Researcher: The target is elongation factor P, a bacterial translation factor. The site is a patch of strands and adjoining loops, and the binder is a helical minibinder of 68 residues.

Target sequence: MISVTDLRPGTKVKMDGGLWECVEYQHQKLGRGGAKVVAKFKNLETGATVERTFNSGEKLEDIYVETRELQYLYPEGEEMVFMDLETYEQFAVPRSRVVGAEFFKEGMTALGDMYEGQPIKVTPPTVVELKVVDTPPGVRGDTVSGGSKPATLETGAVVQVPLFVEPGEVIKVDTRTGEYVGRA

Starting binder: GEEERRRRARREAAQLVRWWREYQEYRAERGNEEAISFPEFLREQNGGQLPKASPEMREKFAEFLREQ

Backbone model:
């Protein structure tokens, strides 16, 4: 338990049936009601943001979230199986908890946000290298698309690529935006 | 020296790959619900201790997974 007056950006709490991180904090005085704390929180699992106002005497349940390196092993139904690289523990993680799940290839290292020994969010490397398995021929003269075309990657993800990209090439993809950033 | 460290990392990675394969067979024979965890399996194979993972061993194991 922590006092709301101890909230700082980065403070993690359990509230409203969810896990949250404080991203903004300020004192606010409103009339004769005394000091208030206004804070914005980001949900650690969904990324949604909310704003909450507290009286300065209120308390919240603080939590601990640890970042661990995980290695992607294989898919298992609607889950993705990861392994902690130090403990060798394996985790079957729902795809909904995996950021950019479509960009994962076996053997990739990822970062797991761990709460009570379980990954609540898994994040891929910012840039990954993936093979193009299908893309249409790049025909000069298509002015509507602006000189790009869809490419299907070995993971099943579809990204826009320059017209010169051919099937079989390995490309670099920014996993945050889903954008082509270069050839490998 | 450096060559000895690389050779040790290769041997350690090869051993981890063998244990991983053996674990998959073990789990398949007993069913997932009856199988011990992979860390527990490793401790049984390695004198009660988990193998230490060097950066080189982690990279070699990642290469193995990519080749599967």

Modeller: All the structures and binding outcomes we discuss are computed, not measured. Residues numbered up to 68 here are the binder's, and higher numbers are the target's. Each candidate is compared with the baseline, the best design so far.

Researcher: The binder's Trp20, in helix 1, lies against the target's Leu73, Tyr74 and Gln90. Pro39, in helix 2, meets Tyr88 and Glu89. Arg58, in helix 3, touches Leu85 and forms salt bridges with Glu69 and Glu86. Suppose Trp20Asn, Pro39Asn and Arg58Asn were introduced. What would happen to binding?

Modeller: It would probably weaken greatly, so the baseline stays. No reliable bound arrangement emerges. Small, neutral asparagines probably replace neither the nonpolar surface nor the charge pairing, though the blame can't be divided.

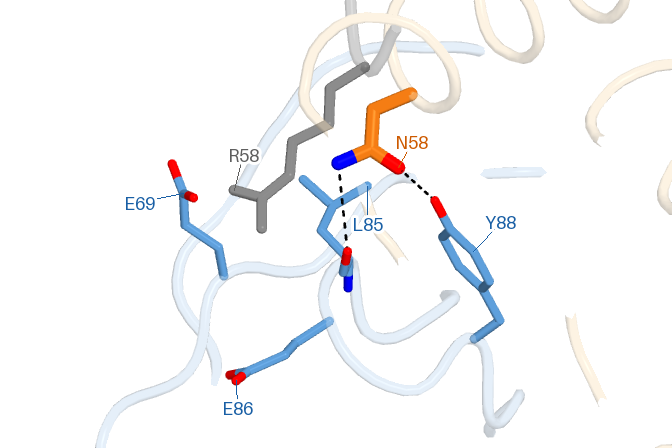
Arg58Asn near the target's Glu69, Leu85, Glu86 and Tyr88, with the old side chain gray, the new one orange and target residues blue. Throughout, dashed lines are the polar contacts of just the one model drawn; the text counts only contacts that most of the models share.

Researcher: Ala53, in a loop, grazes the target's Leu85 and Tyr88, and Arg66, in helix 3, rests against Lys105. How would you characterise the impact of Ala53Phe and Arg66Val on the bound state?

Modeller: It is predicted to be strongly destabilised, and both are dropped. The binder's placement becomes uncertain. A phenyl ring may crowd the loop, and valine is a poorer helix former than arginine.

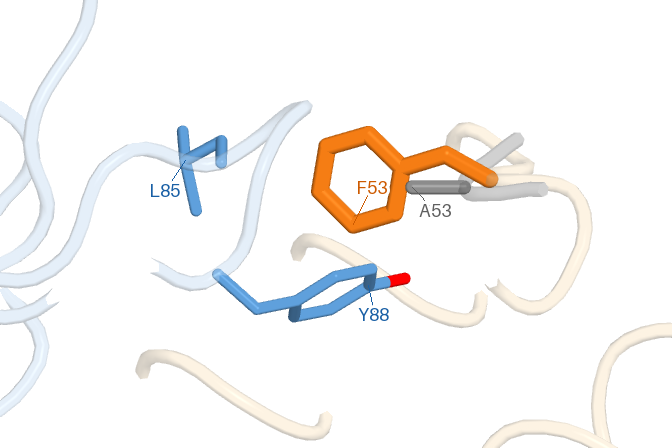
Ala53Phe laid onto the earlier design's pose, beside the target's Leu85 and Tyr88.

Researcher: Besides Ala53, Met57 in helix 3 also brushes the target's Tyr88. Ala53Ser and Met57Phe: keep or toss?

Modeller: Keep; predicted binding improves, and this becomes the baseline. Ser53 hydrogen-bonds to Leu85's backbone, and its own backbone bonds to Tyr88. Phe57 settles against Met83 and Tyr88. Phe61 gains Leu73, while Pro51 loses its packing against Tyr88. A small polar loop residue and a ring beside nonpolar side chains both plausibly fit, but neither is tested alone.

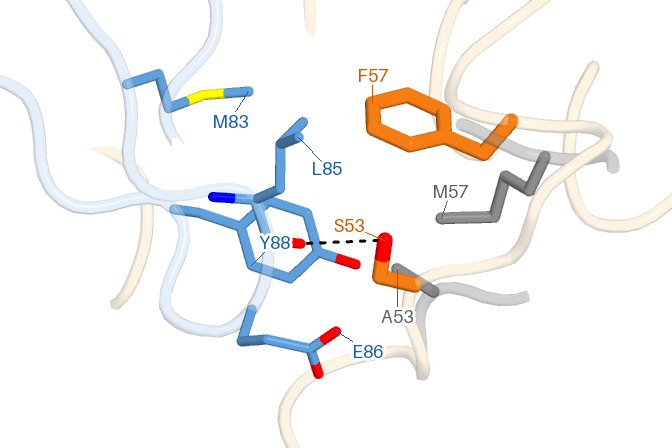
Ala53Ser and Met57Phe with the target's Met83, Leu85, Glu86 and Tyr88.

Researcher: Trp20 now touches the target's Leu73 and Gln90. In helix 3, Lys60 has no steady target contact and Ala62 sits against Gly107. Do Trp20Leu, Lys60Phe and Ala62Thr make this a better binder?

Modeller: Yes, by prediction, and all three join the baseline. Leu20 lies against Leu73 and Tyr74. Thr62 keeps Gly107 and adds a hydrogen bond to Gln71, while Phe60 makes no lasting contact. Along helix 1, Tyr23 meets Gln90, Gln24 meets Tyr74, and Arg27 forms a salt bridge with Glu76. Ser53's hydrogen bonds and Leu50's contact with Thr87 disappear. The smaller leucine may let helix 1 seat differently, but the credit belongs to the set.

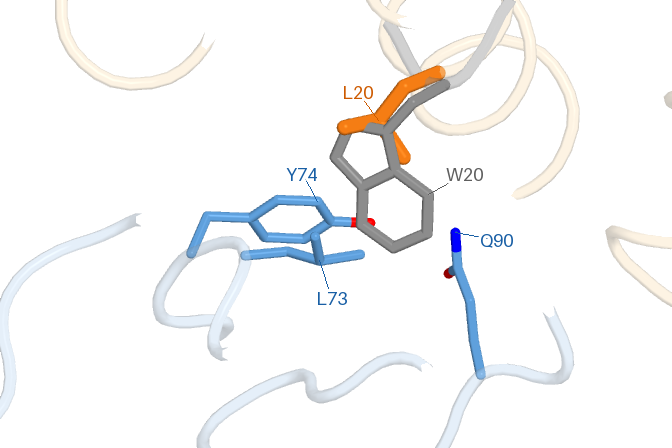
Trp20Leu, with the old binder laid onto the new pose, near the target's Leu73, Tyr74 and Gln90.

Researcher: Arg21, in helix 1, only skims the target's Tyr74 and Glu106, while Phe61, in helix 3, nestles against Gln71, Leu73 and Met83. Tell me whether Arg21Gln and Phe61Tyr affect binding.

Modeller: They seem to: predicted binding weakens, so neither stays. Gln21 has no steady contact. Tyr61 hydrogen-bonds to Gln71 and keeps Met83 but loses Leu73. Ser53 regains its bond to Leu85, yet Leu20 loses Tyr74, Thr62 loses Gly107 and Leu65 loses Leu73. The hydroxyl may gain its bond at the expense of nonpolar packing, though Arg21Gln could also contribute.

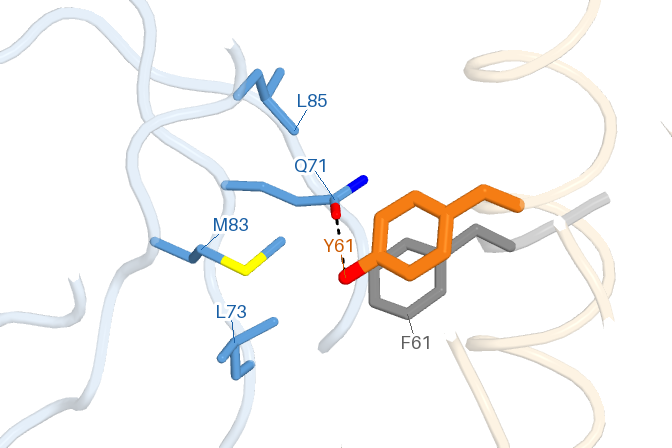
Phe61Tyr among the target's Gln71, Leu73, Met83 and Leu85.

Researcher: Leu20 covers the target's Leu73 and Tyr74. Arg58 pairs with Glu69, lies along Leu85 and hydrogen-bonds to its backbone. What would Leu20His and Arg58Met do?

Modeller: They would likely weaken binding severely, so the baseline holds. His20 touches the same residues, but is more polar. Met58 keeps the packing against Leu85 without the salt bridge or hydrogen bond, suggesting that arginine's charged tip matters. Gln24 gains a hydrogen bond to Tyr74, while Tyr23 loses Gln90 and Leu65 loses Glu106.

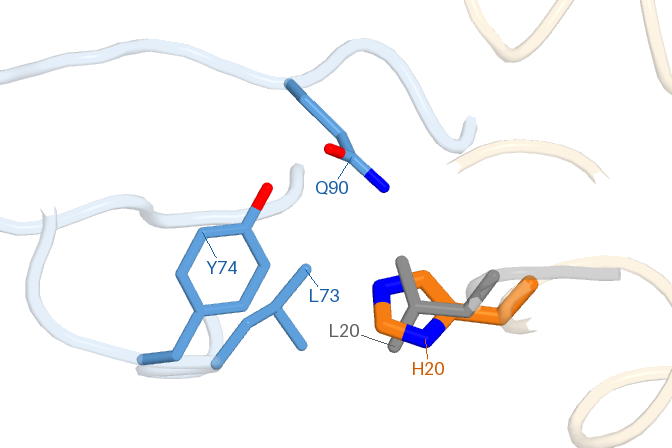
Leu20His beside the target's Leu73, Tyr74 and Gln90.

Researcher: Leu20, Phe61 and helix 3's Leu65 all touch the target's Leu73, and Leu65 also meets Glu106. How do Leu20Phe, Phe61Leu and Leu65Gln affect the bound state?

Modeller: It is much less stable in the prediction, and none is retained. Phe20 keeps Leu73 and Tyr74, but Leu61 scarcely reaches Gln71, Met83 and Leu85, and Gln65 lies against Gln71 instead of its former partners. Leu50, Ser53 and Phe57 pick up contacts, while Arg27's salt bridge and some packing by Tyr23 and Thr62 go. Thinning the nonpolar cover over Leu73 and Met83 is a likely cost.

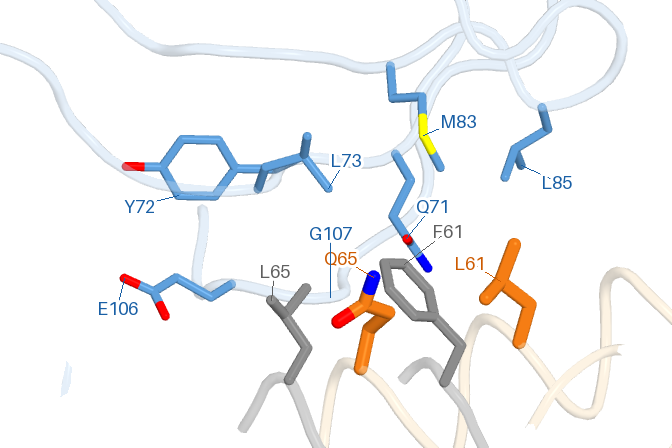
Leu65Gln and Phe61Leu with the target's Gln71, Tyr72, Leu73, Met83, Leu85, Glu106 and Gly107.

Researcher: Phe38, in helix 2, spans the target's Met83, Tyr88 and Gln90, and Leu50, in a loop, leans on Tyr88. Phe38Thr and Leu50Thr: keep or toss?

Modeller: Toss; predicted binding is far worse. Thr50 still touches Tyr88, but Thr38 retains only Gln90. Leu20 trades Leu73 and Tyr74 for Met83, Tyr23 loses Gln90, and Gln24 hydrogen-bonds to Tyr74. Threonine is probably too short to fill the ring's space, so the neighbours rearrange.

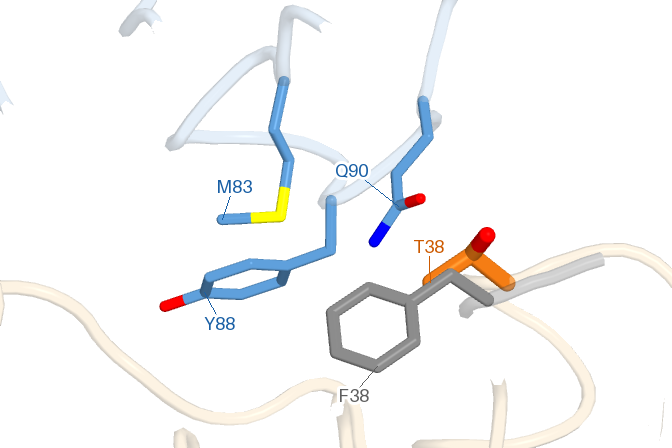
Phe38Thr near the target's Met83, Tyr88 and Gln90.

Researcher: In the loops, Ser37 is just in reach of the target's Glu89, and Pro51 rests on Tyr88 and hydrogen-bonds to it through its own backbone. Leu20 still meets Leu73 and Tyr74. Do Leu20Pro, Ser37Gly and Pro51Leu make a better binder?

Modeller: No, a far worse one is predicted, with no dependable placement, and the baseline stands. Proline probably disrupts helix 1, while adding glycine and removing Pro51 could loosen the loops.

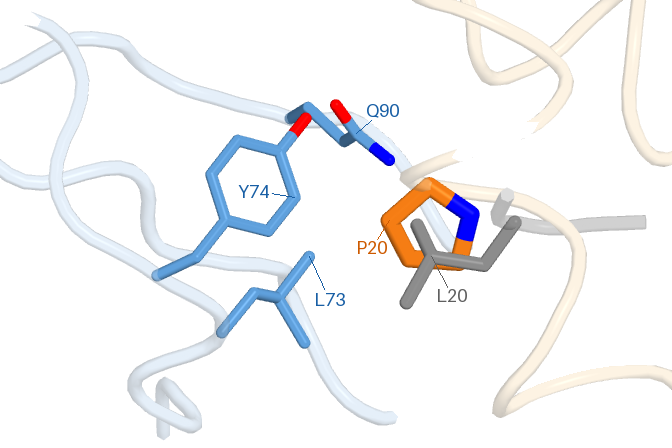
Leu20Pro laid onto the earlier design's pose, beside the target's Leu73, Tyr74 and Gln90.

Researcher: In helix 1, Leu16 touches the target's Tyr88 and Arg27 pairs with Glu76. Arg66 lies against Lys105, despite their like charges, and hydrogen-bonds to Glu106's backbone. Do Leu16Lys, Arg27Glu and Arg66Thr affect binding?

Modeller: They seem to: predicted binding falls sharply, so they are discarded. The resulting complex is too uncertain to read contacts from. Glu27 would likely repel Glu76, Lys16 would bring charge to a nonpolar contact, and Thr66 may be too short for Glu106.

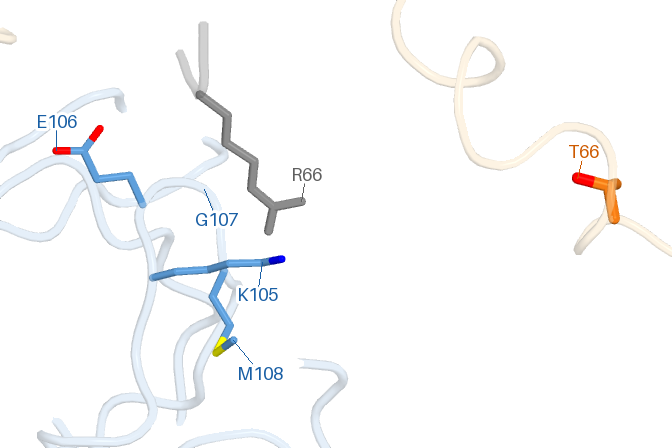
Arg66Thr laid onto the earlier design's pose, near the target's Lys105, Glu106, Gly107 and Met108.

Researcher: Suppose Leu20Phe, over the target's Leu73 and Tyr74, came with Arg27Tyr, at the salt bridge to Glu76. What would happen?

Modeller: Binding would probably be much weaker, leaving the baseline unchanged. Phe20 keeps both partners, but Tyr27 only grazes Glu76. Tyr23 loses Gln90 and Leu65 loses Glu106. The missing salt bridge is a plausible cause, though Phe20 may share the blame, since both candidates carrying it fare badly.

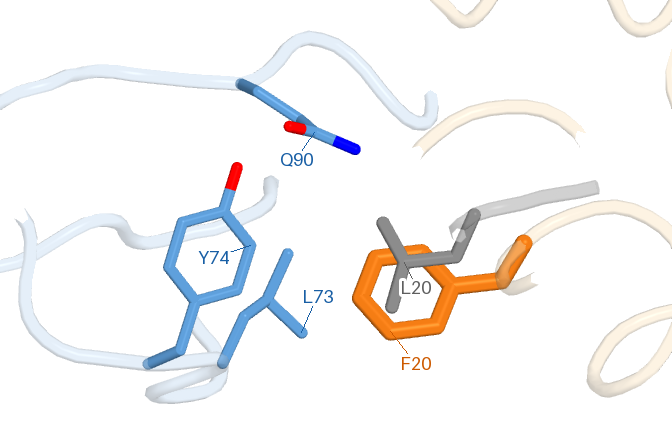
Leu20Phe against the target's Leu73, Tyr74 and Gln90.

Researcher: Arg21 is at the fringe of the target's Tyr74 and Glu106, and Leu50 is on Tyr88. How would you characterise the impact of Arg21Gln with Leu50Lys?

Modeller: The modelled bound state is destabilised, so neither is adopted. Lys50 still lies along Tyr88, Gln21 has no lasting contact, and Leu20 loses Tyr74. That loss occurs in both Arg21Gln candidates, hinting that Arg21 helps indirectly, but the contacts don't clearly explain the result.

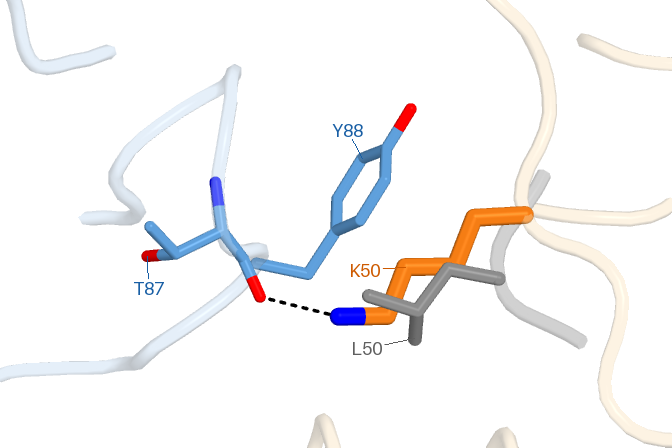
Leu50Lys beside the target's Thr87 and Tyr88.

Researcher: Phe38 and Pro51 both press on the target's Tyr88, with Phe38 also reaching Met83 and Gln90. Phe38Trp and Pro51Ser: keep or toss?

Modeller: Toss; expected binding worsens greatly, and no trustworthy bound structure appears. Tryptophan may overfill the space, or serine may relax the loop that presents a backbone hydrogen bond to Tyr88.

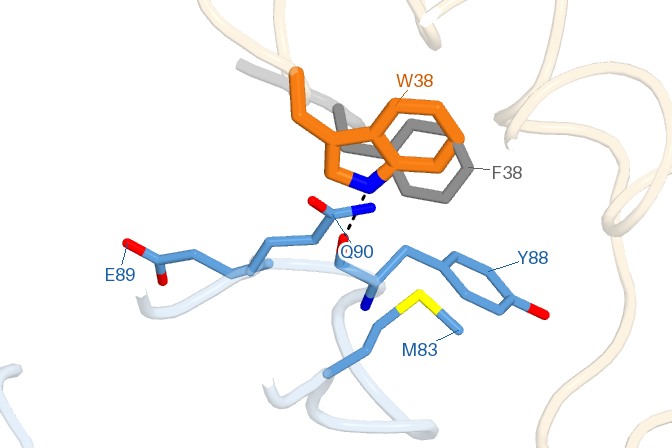
Phe38Trp with the target's Met83, Tyr88, Glu89 and Gln90.

Researcher: Leu42, a turn along helix 2 from Phe38, also contacts the target's Tyr88. Do Phe38Asn and Leu42Phe improve the binder?

Modeller: No, it is predicted to be far worse, and we keep the baseline. Asn38 holds only Gln90, Phe42 makes no steady contact, and Leu20 loses Tyr74. Ser53 bonds to Leu85, Phe57 meets Tyr88 and Arg66 packs against Glu106, apparently without compensating. A ring at 42 doesn't seem to replace the one at 38.

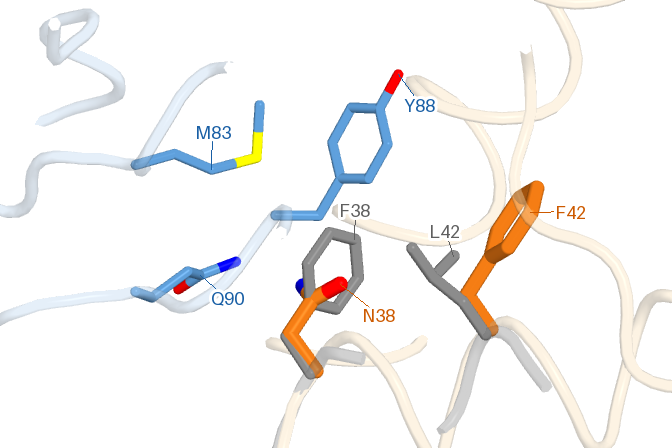
Phe38Asn and Leu42Phe near the target's Met83, Tyr88 and Gln90.

Researcher: Pro39 sits against the target's Tyr88 and Glu89, Arg58 engages Glu69 and Leu85, and Arg66 engages Lys105 and Glu106. Tell me whether Pro39Leu, Arg58Phe and Arg66Gln affect binding.

Modeller: They seem to: computed binding weakens drastically, so they are left out. Leu39 merely brushes Thr87 and Tyr88, and Phe58 keeps only the packing against Leu85. Gln66 preserves the backbone hydrogen bond and removes the like-charge pairing, and Arg21 gains a salt bridge with Glu106. However, Phe38 loses Tyr88 and Leu65 loses Glu106. Lost packing around Tyr88 and Arg58's missing polar bonds probably outweigh those gains.

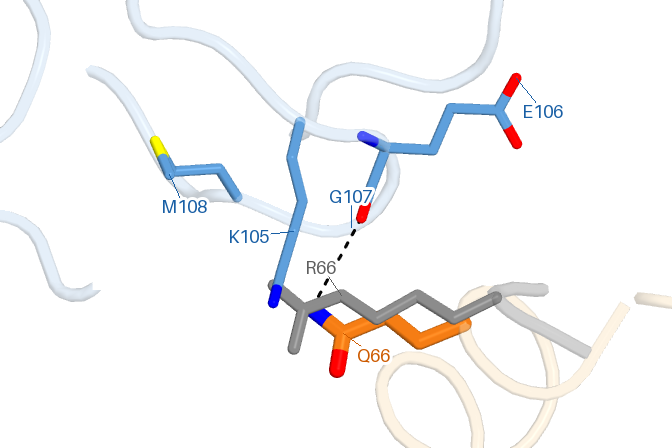
Arg66Gln beside the target's Lys105, Glu106, Gly107 and Met108.

Researcher: Which design comes out best overall?

Modeller: The one carrying Trp20Leu, Ala53Ser, Met57Phe, Lys60Phe and Ala62Thr. Its predicted binding is far better than the starting binder's, and its interface is modelled with confidence.

Final binder: GEEERRRRARREAAQLVRWLREYQEYRAERGNEEAISFPEFLREQNGGQLPKSSPEFREFFTEFLREQ

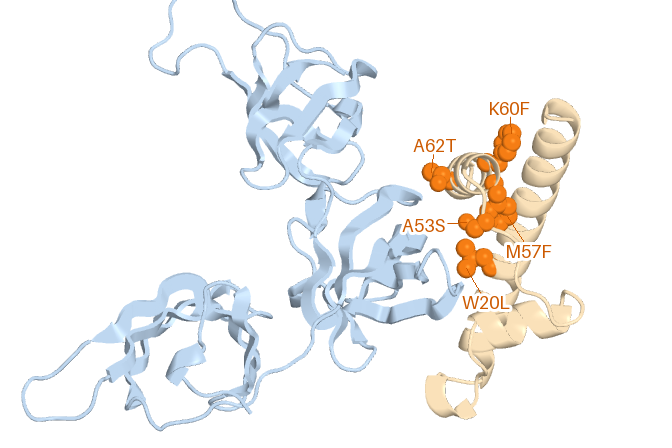
The whole final complex, with the target pale blue, the binder pale orange and side chains that differ from the start as orange spheres.

Researcher: What does this target want from a binder?

Modeller: The predictions favor nonpolar cover for the target's Tyr88, Met83 and Leu73. The binder's Leu16, Phe38, Pro39, Leu42, Leu50 and Pro51 surround Tyr88. Phenylalanines at 38 and 61 cover Met83, and Leu20, Phe61 and Leu65 share Leu73. Around that core, they favor arginines at 27 and 58 for the target's Glu76 and Glu69, a small hydrogen-bonding residue at 62 for Gln71, and a long polar one at 66 to reach Glu106's backbone. Ser53, Phe57 and Phe60 make no steady target contact in the final model, so their roles are less clear.

They disfavor shrinking the core side chains or making them polar, swapping in larger rings there, removing those arginines' charges, replacing the interface prolines, and putting proline inside helix 1. Since every candidate combines mutations, these preferences are inferences from groups of changes.